The binder covers a surface of a MarR family transcriptional regulator from Sphaerisporangium that is formed by one face of a helix, the neighbouring strands and loops, and the start of the chain. Acidic and basic side chains lie there alongside nonpolar ones.

The target sequence is: MTGPPPLPHAVLRLIEIQVAMLERRYPGWEITRLMTREGVPGGWLARRRTAVTHSQRVAGVLRDLVRDDAVDLVVALEVQGEIERAMGCVPRQAGRGDGP

The binder is a nanobody, which starts as: QVQLVESGGGLVQAGGSLRLSCAASGFTLDYYTVHWYRQAPGKEREWVAAIGWFTGLIHYADSVKGRFTISRDNAKNTVYLQMNSLKPEDTAVYYCNVRPSVAYRPGEEYWGQGTQVTVSS

This is the structural model for those sequences.
């Protein structure tokens, strides 16, 4: 990529903030706002920060989630959290509380 | 062609300090968010800190907040991690990772090869 996406700077700052907020809520995931080839926002990507093993993949653990909008992405992220808790009895994430 | 090189790691006594560098070549860090991660032997990779480009906002993992400081020098195309009050549990290979908050496709990211930090008690 040879430069910034062709968006107003204020929009790029807002997207960076939105990504940071989602990453804080979902610290095991890297969040990216996807662009179309025309340079407008298309969808959202969440990528796990850790590798996914074959056994985890069979259980429904995914490395990447791609959704058209942030609400659908959040739903998918919450489902992934439920799958992980069912597999390993992982404690609630400290500092975030009991919510979604 | 594209490369991230971490440096500044080493052996240090508990309570000491180190400054890690992540220098980019073959591309500029403009428009990228830069992250530091670390991984101890036999443990999962752990996110440590991030610094944004458009906002300049800085984030830390709770385990390092108050002890580590991330910064960037765009003229040198380099990001730094100042690590103070080091503890044995900070022992790990430290990696830098750059990725845009906005991308044309999935997987537009780069990883360095890592630098070893060892904190002795």

Residues are numbered sequentially along each chain, not by an antibody scheme. Every structure and binding change described here is a computational prediction rather than an observation.

At the outset, the nanobody's CDR2 lies against the target helix around Glu16, while CDR3 makes backbone hydrogen bonds with target Arg33 and Met35. Each round makes one substitution in the binder's parent sequence, the best design up to that point.

The first round makes T33N in CDR1, and predicted affinity rises. Thr33 only grazes target Glu16, whereas Asn33 hydrogen bonds to target Glu30, plausibly because its amide reaches farther. The pose also shifts: binder Phe27 meets target Met1, while binder His59 leaves target Ala20 and binder Arg99 loses its salt bridge to target Glu23. The new bond may therefore be only part of the explanation. T33N is carried forward.

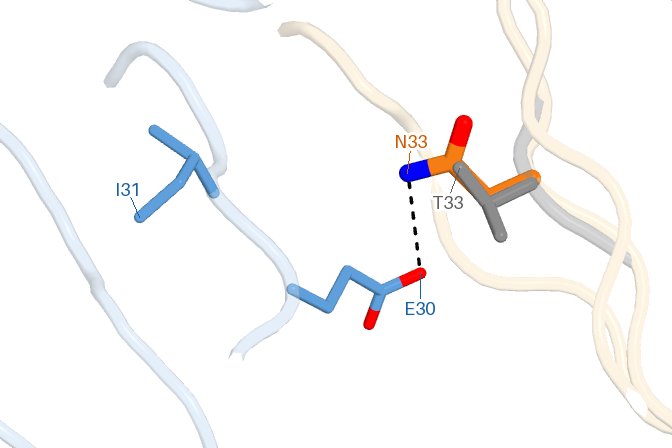
T33N near target Glu30 and Ile31, with the old binder laid onto the new pose; the old side chain is gray, the new one orange and the target's residues blue. These views use one predicted model apiece and draw its polar contacts as dashes; the text goes by what most predictions agree on, which may be fewer bonds.

With N33S at the same position, computed binding goes down. Serine gives up the bond to Glu30 and only brushes Glu16. As the pose moves, binder Arg99 regains Glu23 and Phe27 loses Met1, largely undoing the previous changes. In this parent sequence, a short hydroxyl side chain seems unable to hold the arrangement that asparagine supports. Asn33 stays.

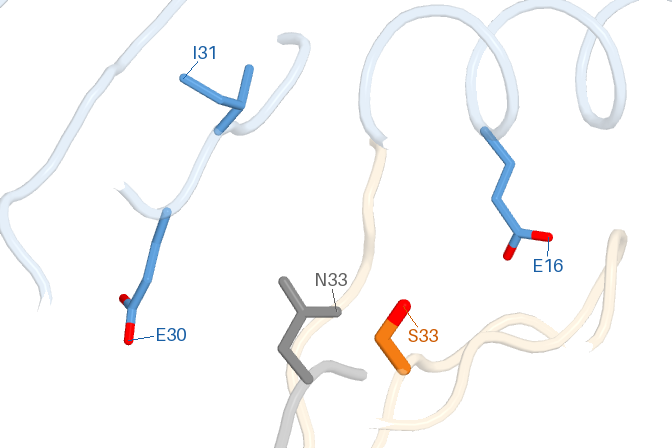
N33S with target Glu16, Glu30 and Ile31.

R99M, in CDR3, is expected to reduce affinity sharply. Arg99 forms a salt bridge with target Glu30, although it also sits near the like charge of target Arg47. Methionine keeps much of the length but none of the charge, and the model cannot place the variant reliably. The salt bridge probably outweighs any repulsion, and arginine is retained.

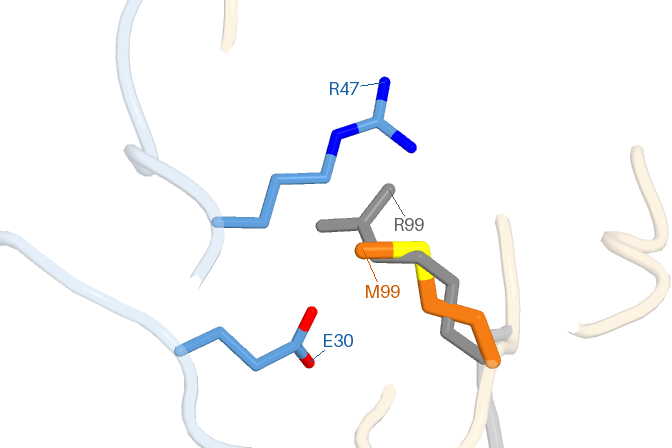
R99M laid onto the earlier design's pose, with target Glu30 and Arg47.

The next round introduces W53P in CDR2, and the design is more likely to bind, by the model. Trp53 has no stable contact with the target in the parent sequence, while Pro53 rests against target Glu16. The pose adjusts so that binder Leu57 reaches target Ala20 and binder His59 hydrogen bonds to target Glu23, though binder Tyr31 leaves target Pro4. A compact ring that restrains the backbone may seat this loop better on the helix. W53P joins the parent sequence.

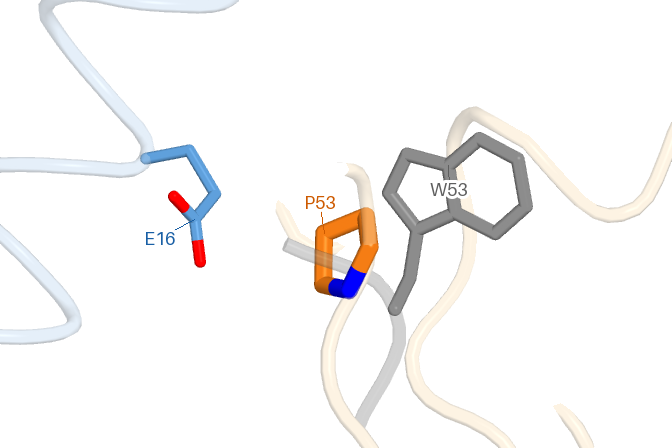
W53P beside target Glu16.

Predicted affinity falls steeply with V102A. Val102, in CDR3, nestles among target Leu12, Ile15 and Met35, and with alanine the model finds no dependable pose. Removing two methyl groups probably leaves this hydrophobic patch underfilled, so valine remains.

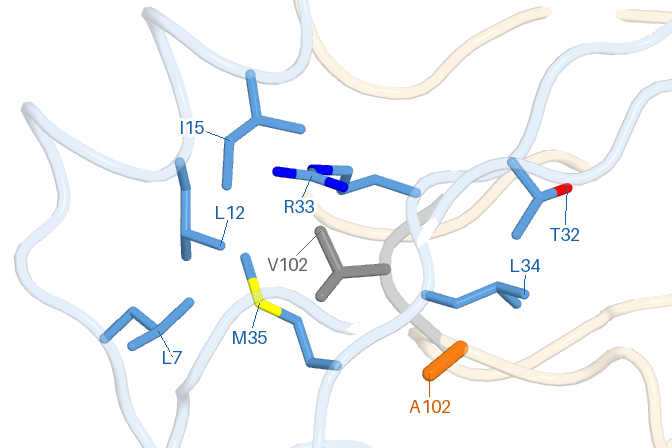
V102A laid onto the earlier design's pose, with target residues including Leu12, Ile15 and Met35.

P100S also sends computed binding far down. Pro100 makes only glancing contact with target Thr32, and Ser100 does little more with Thr32 and Pro4. Binder Arg99 gains packing against Glu30, while Asn33 loses its bond to it. These small changes do not explain so large a loss. Proline may instead hold CDR3 in a useful shape, and it is kept.

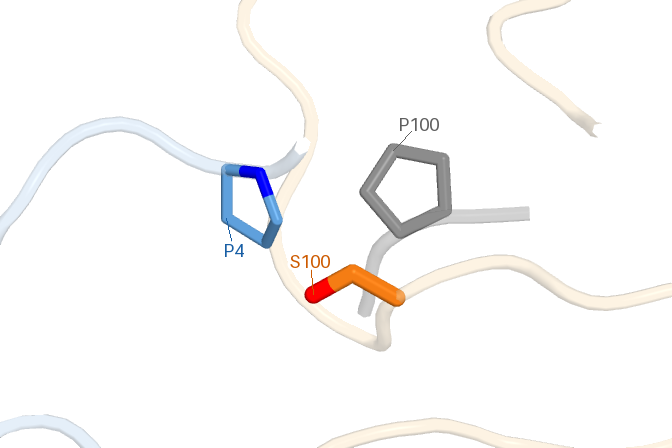
P100S with target Pro4.

After H59M in CDR2, the nanobody is much less likely to bind, by the model. His59 hydrogen bonds to target Glu23 and Arg49, and lies against both of them and Pro27. The methionine variant cannot be positioned with confidence. An imidazole ring can both donate and accept hydrogen bonds, which likely suits a site between opposite charges better than a flexible, nonpolar chain does. His59 is preserved.

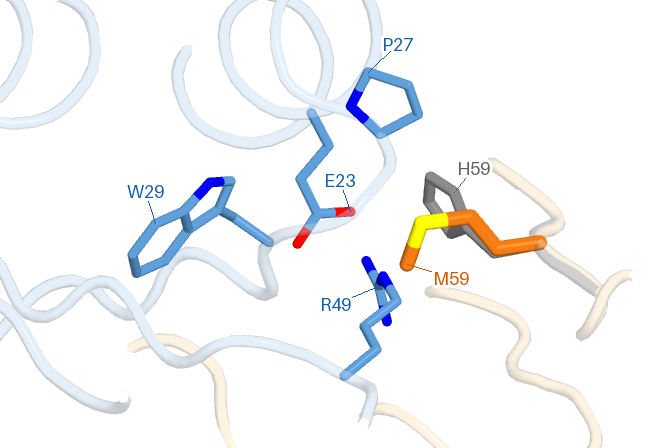
H59M laid onto the earlier design's pose, with target Glu23, Pro27, Trp29 and Arg49.

A50G, also in CDR2, leaves predicted affinity about the same. Ala50 is in marginal contact with target Arg49, and glycine has no lasting contact, so the methyl group appears to add little. The bond from binder Asn33 to Glu30 disappears too, without evident cost, which cautions against giving that bond too much weight. The parent sequence is unchanged.

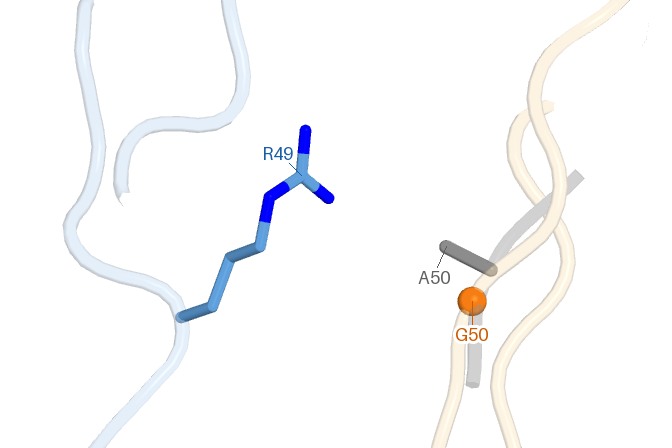
A50G near target Arg49.

In the following round, G52R is expected to enhance affinity. Gly52 makes no consistent contact, but Arg52 extends from CDR2 along target Glu16, Val19 and Glu23 and forms salt bridges with both glutamates. Binder Thr55 also gains contact with target Ala20, and Arg99 with Glu30. Arginine seems well matched to this helix face, since its hydrocarbon stem can cover the valine while its charged tip pairs with the acids. G52R is adopted.

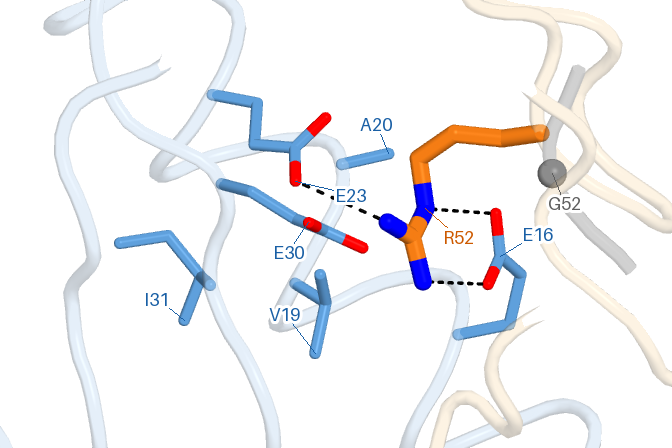
G52R with target residues including Glu16, Val19 and Glu23.

Computed binding holds roughly level with Y31V in CDR1. Tyr31 lies against target His9 and Leu12 and hydrogen bonds to the histidine. Valine keeps both packing contacts without the bond, and binder Val102 picks up target Leu7. Nonpolar contact may be enough here, but with no clear gain, tyrosine stays.

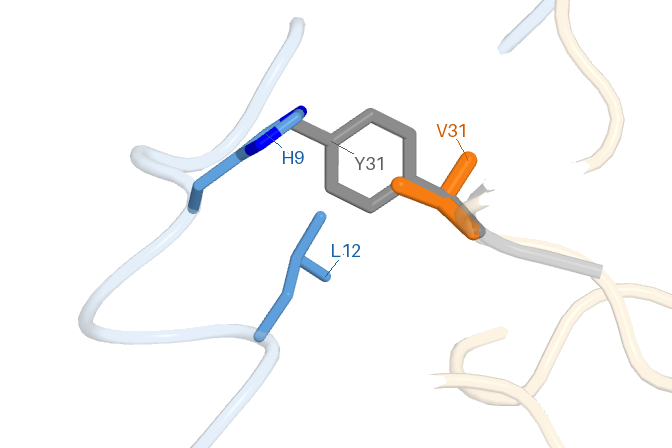
Y31V with target His9 and Leu12.

F27L, in the same loop, makes little difference to predicted affinity. Phe27 leans on target Met1, whereas leucine has no persistent contact, and binder Val2 and Tyr110 lose Met1 as well. Chain ends are often mobile, which may be why these contacts count for so little. The substitution is not kept.

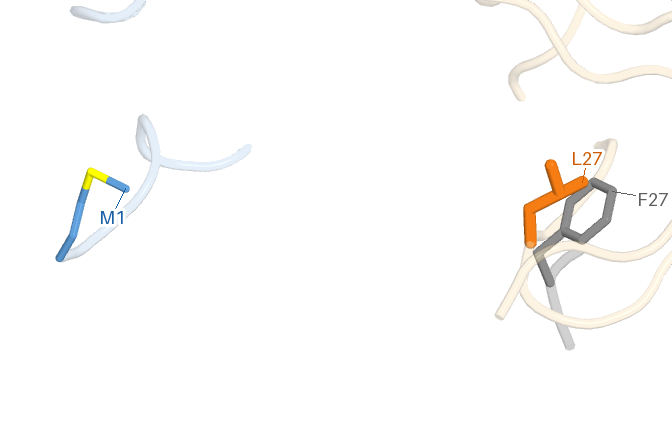
F27L near target Met1.

R52H is expected to reduce affinity. Histidine touches and hydrogen bonds to target Glu23, but loses arginine's two salt bridges and its contacts with Glu16 and Val19. Elsewhere, binder Pro106 gains target Leu34, while Asn33 loses its bond to Glu30 and Tyr110 leaves Met1. Shorter and mostly uncharged, histidine probably cannot span the two glutamates, so Arg52 remains.

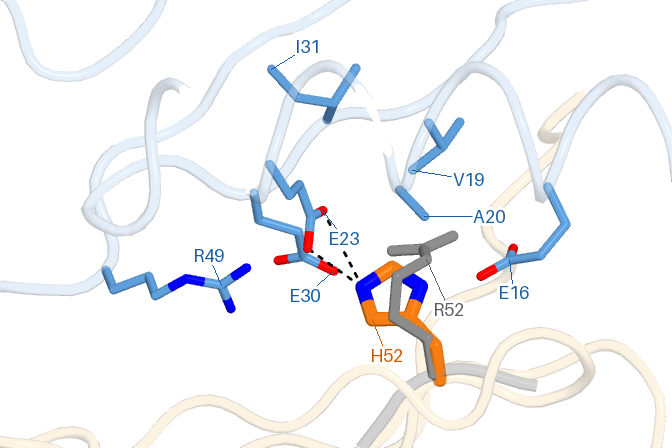
R52H with target residues including Glu16, Val19 and Glu23.

With V102L, the design is about as likely to bind as its parent, by the model. Leucine keeps valine's contacts with target Ile15 and Met35 and adds Leu7 and Arg33. Binder Ser101 and Pro106 gain contacts with target Glu16 and Leu34 respectively, while Arg52 loses its packing against Glu16. The patch apparently accepts a larger hydrophobic group without rewarding it, and valine is retained.

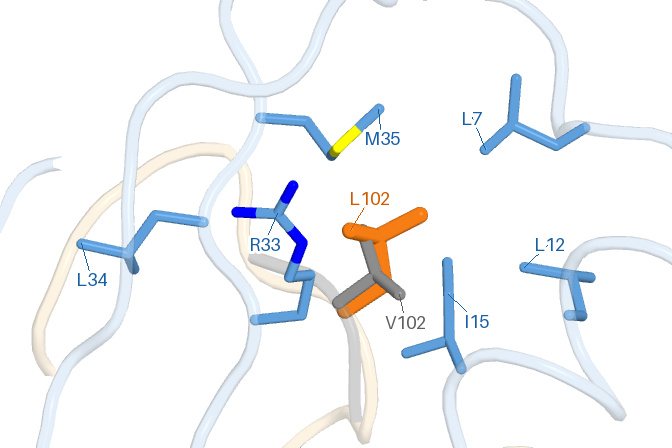
V102L with target residues including Leu7, Ile15, Arg33 and Met35.

Predicted affinity scarcely moves with P106Q in CDR3. Pro106 skims target Leu34 and Leu45, and glutamine settles against Leu45, while binder Val2 and Tyr110 lose Met1. Unlike Pro100, this proline seems dispensable, but the substitution brings no advantage and is set aside.

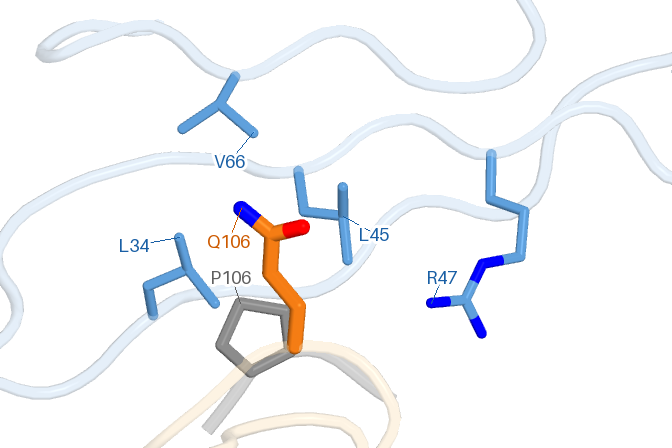
P106Q with target Leu34, Leu45, Arg47 and Val66.

N33S returns, now in a parent sequence carrying Arg52 and Pro53, and computed binding is essentially unchanged. Serine again loses the hydrogen bond to target Glu30, keeping only a faint contact. Binder His35 now lies against Glu30, Ser101 against Glu16 and Val102 against Leu7, while Arg52 loses packing with Glu16. The remodelled CDR2 may make the pose less dependent on position 33, so the same substitution can cost binding in one background and not in another. Asn33 is kept.

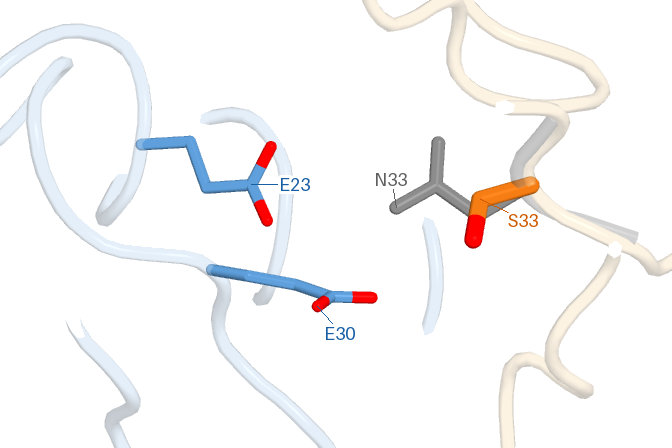
N33S with target Glu23 and Glu30.

V102D brings a large fall in predicted affinity. Aspartate loses valine's packing with target Ile15 and Met35 and only grazes Leu7, Leu12, Thr32 and Arg33. The pose shifts, giving binder Arg52, Phe54 and Thr55 new hydrogen bonds involving backbone atoms. However, Arg52 loses its salt bridge to Glu16, Tyr31 leaves Leu12 and Val2 leaves Met1. A carboxylate is costly to strip of water and probably ill suited to this nonpolar patch, so Val102 stays.

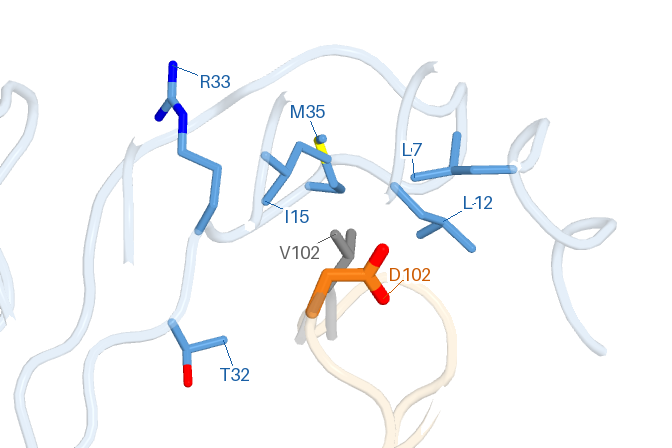
V102D with target residues including Leu12, Ile15 and Met35.

The best design overall carries T33N/G52R/W53P. Its predicted affinity is far above that of the starting nanobody, and its interface is modelled with confidence.

Its sequence is: QVQLVESGGGLVQAGGSLRLSCAASGFTLDYYNVHWYRQAPGKEREWVAAIRPFTGLIHYADSVKGRFTISRDNAKNTVYLQMNSLKPEDTAVYYCNVRPSVAYRPGEEYWGQGTQVTVSS

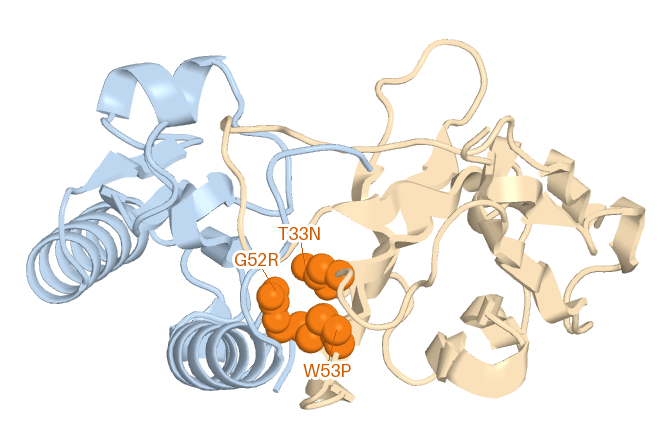
The whole final complex, with the target pale blue, the binder pale orange and the side chains that differ from the start as orange spheres.

The predictions favor a binder that answers this target's acidic residues with well-placed charges and hydrogen bonds. That means arginine at binder position 52 to span target Glu16 and Glu23, arginine at 99 to pair with Glu30, and histidine at 59 beside Glu23 and Arg49. Position 102 needs a branched hydrophobic side chain, valine or leucine, against target Ile15 and Met35, next to CDR3's backbone bonds with Arg33 and Met35. Proline is favored at 53 and 100, perhaps for loop shape. Asparagine suits position 33, though serine does about as well once CDR2 carries Arg52 and Pro53.

Positions 27, 31, 50 and 106 tolerate the substitutions tried, and contacts with target Met1 appear expendable. What the predictions disfavor is removing the charge at 52 or 99, replacing His59 with methionine or Pro100 with serine, and putting a very small or acidic side chain at 102.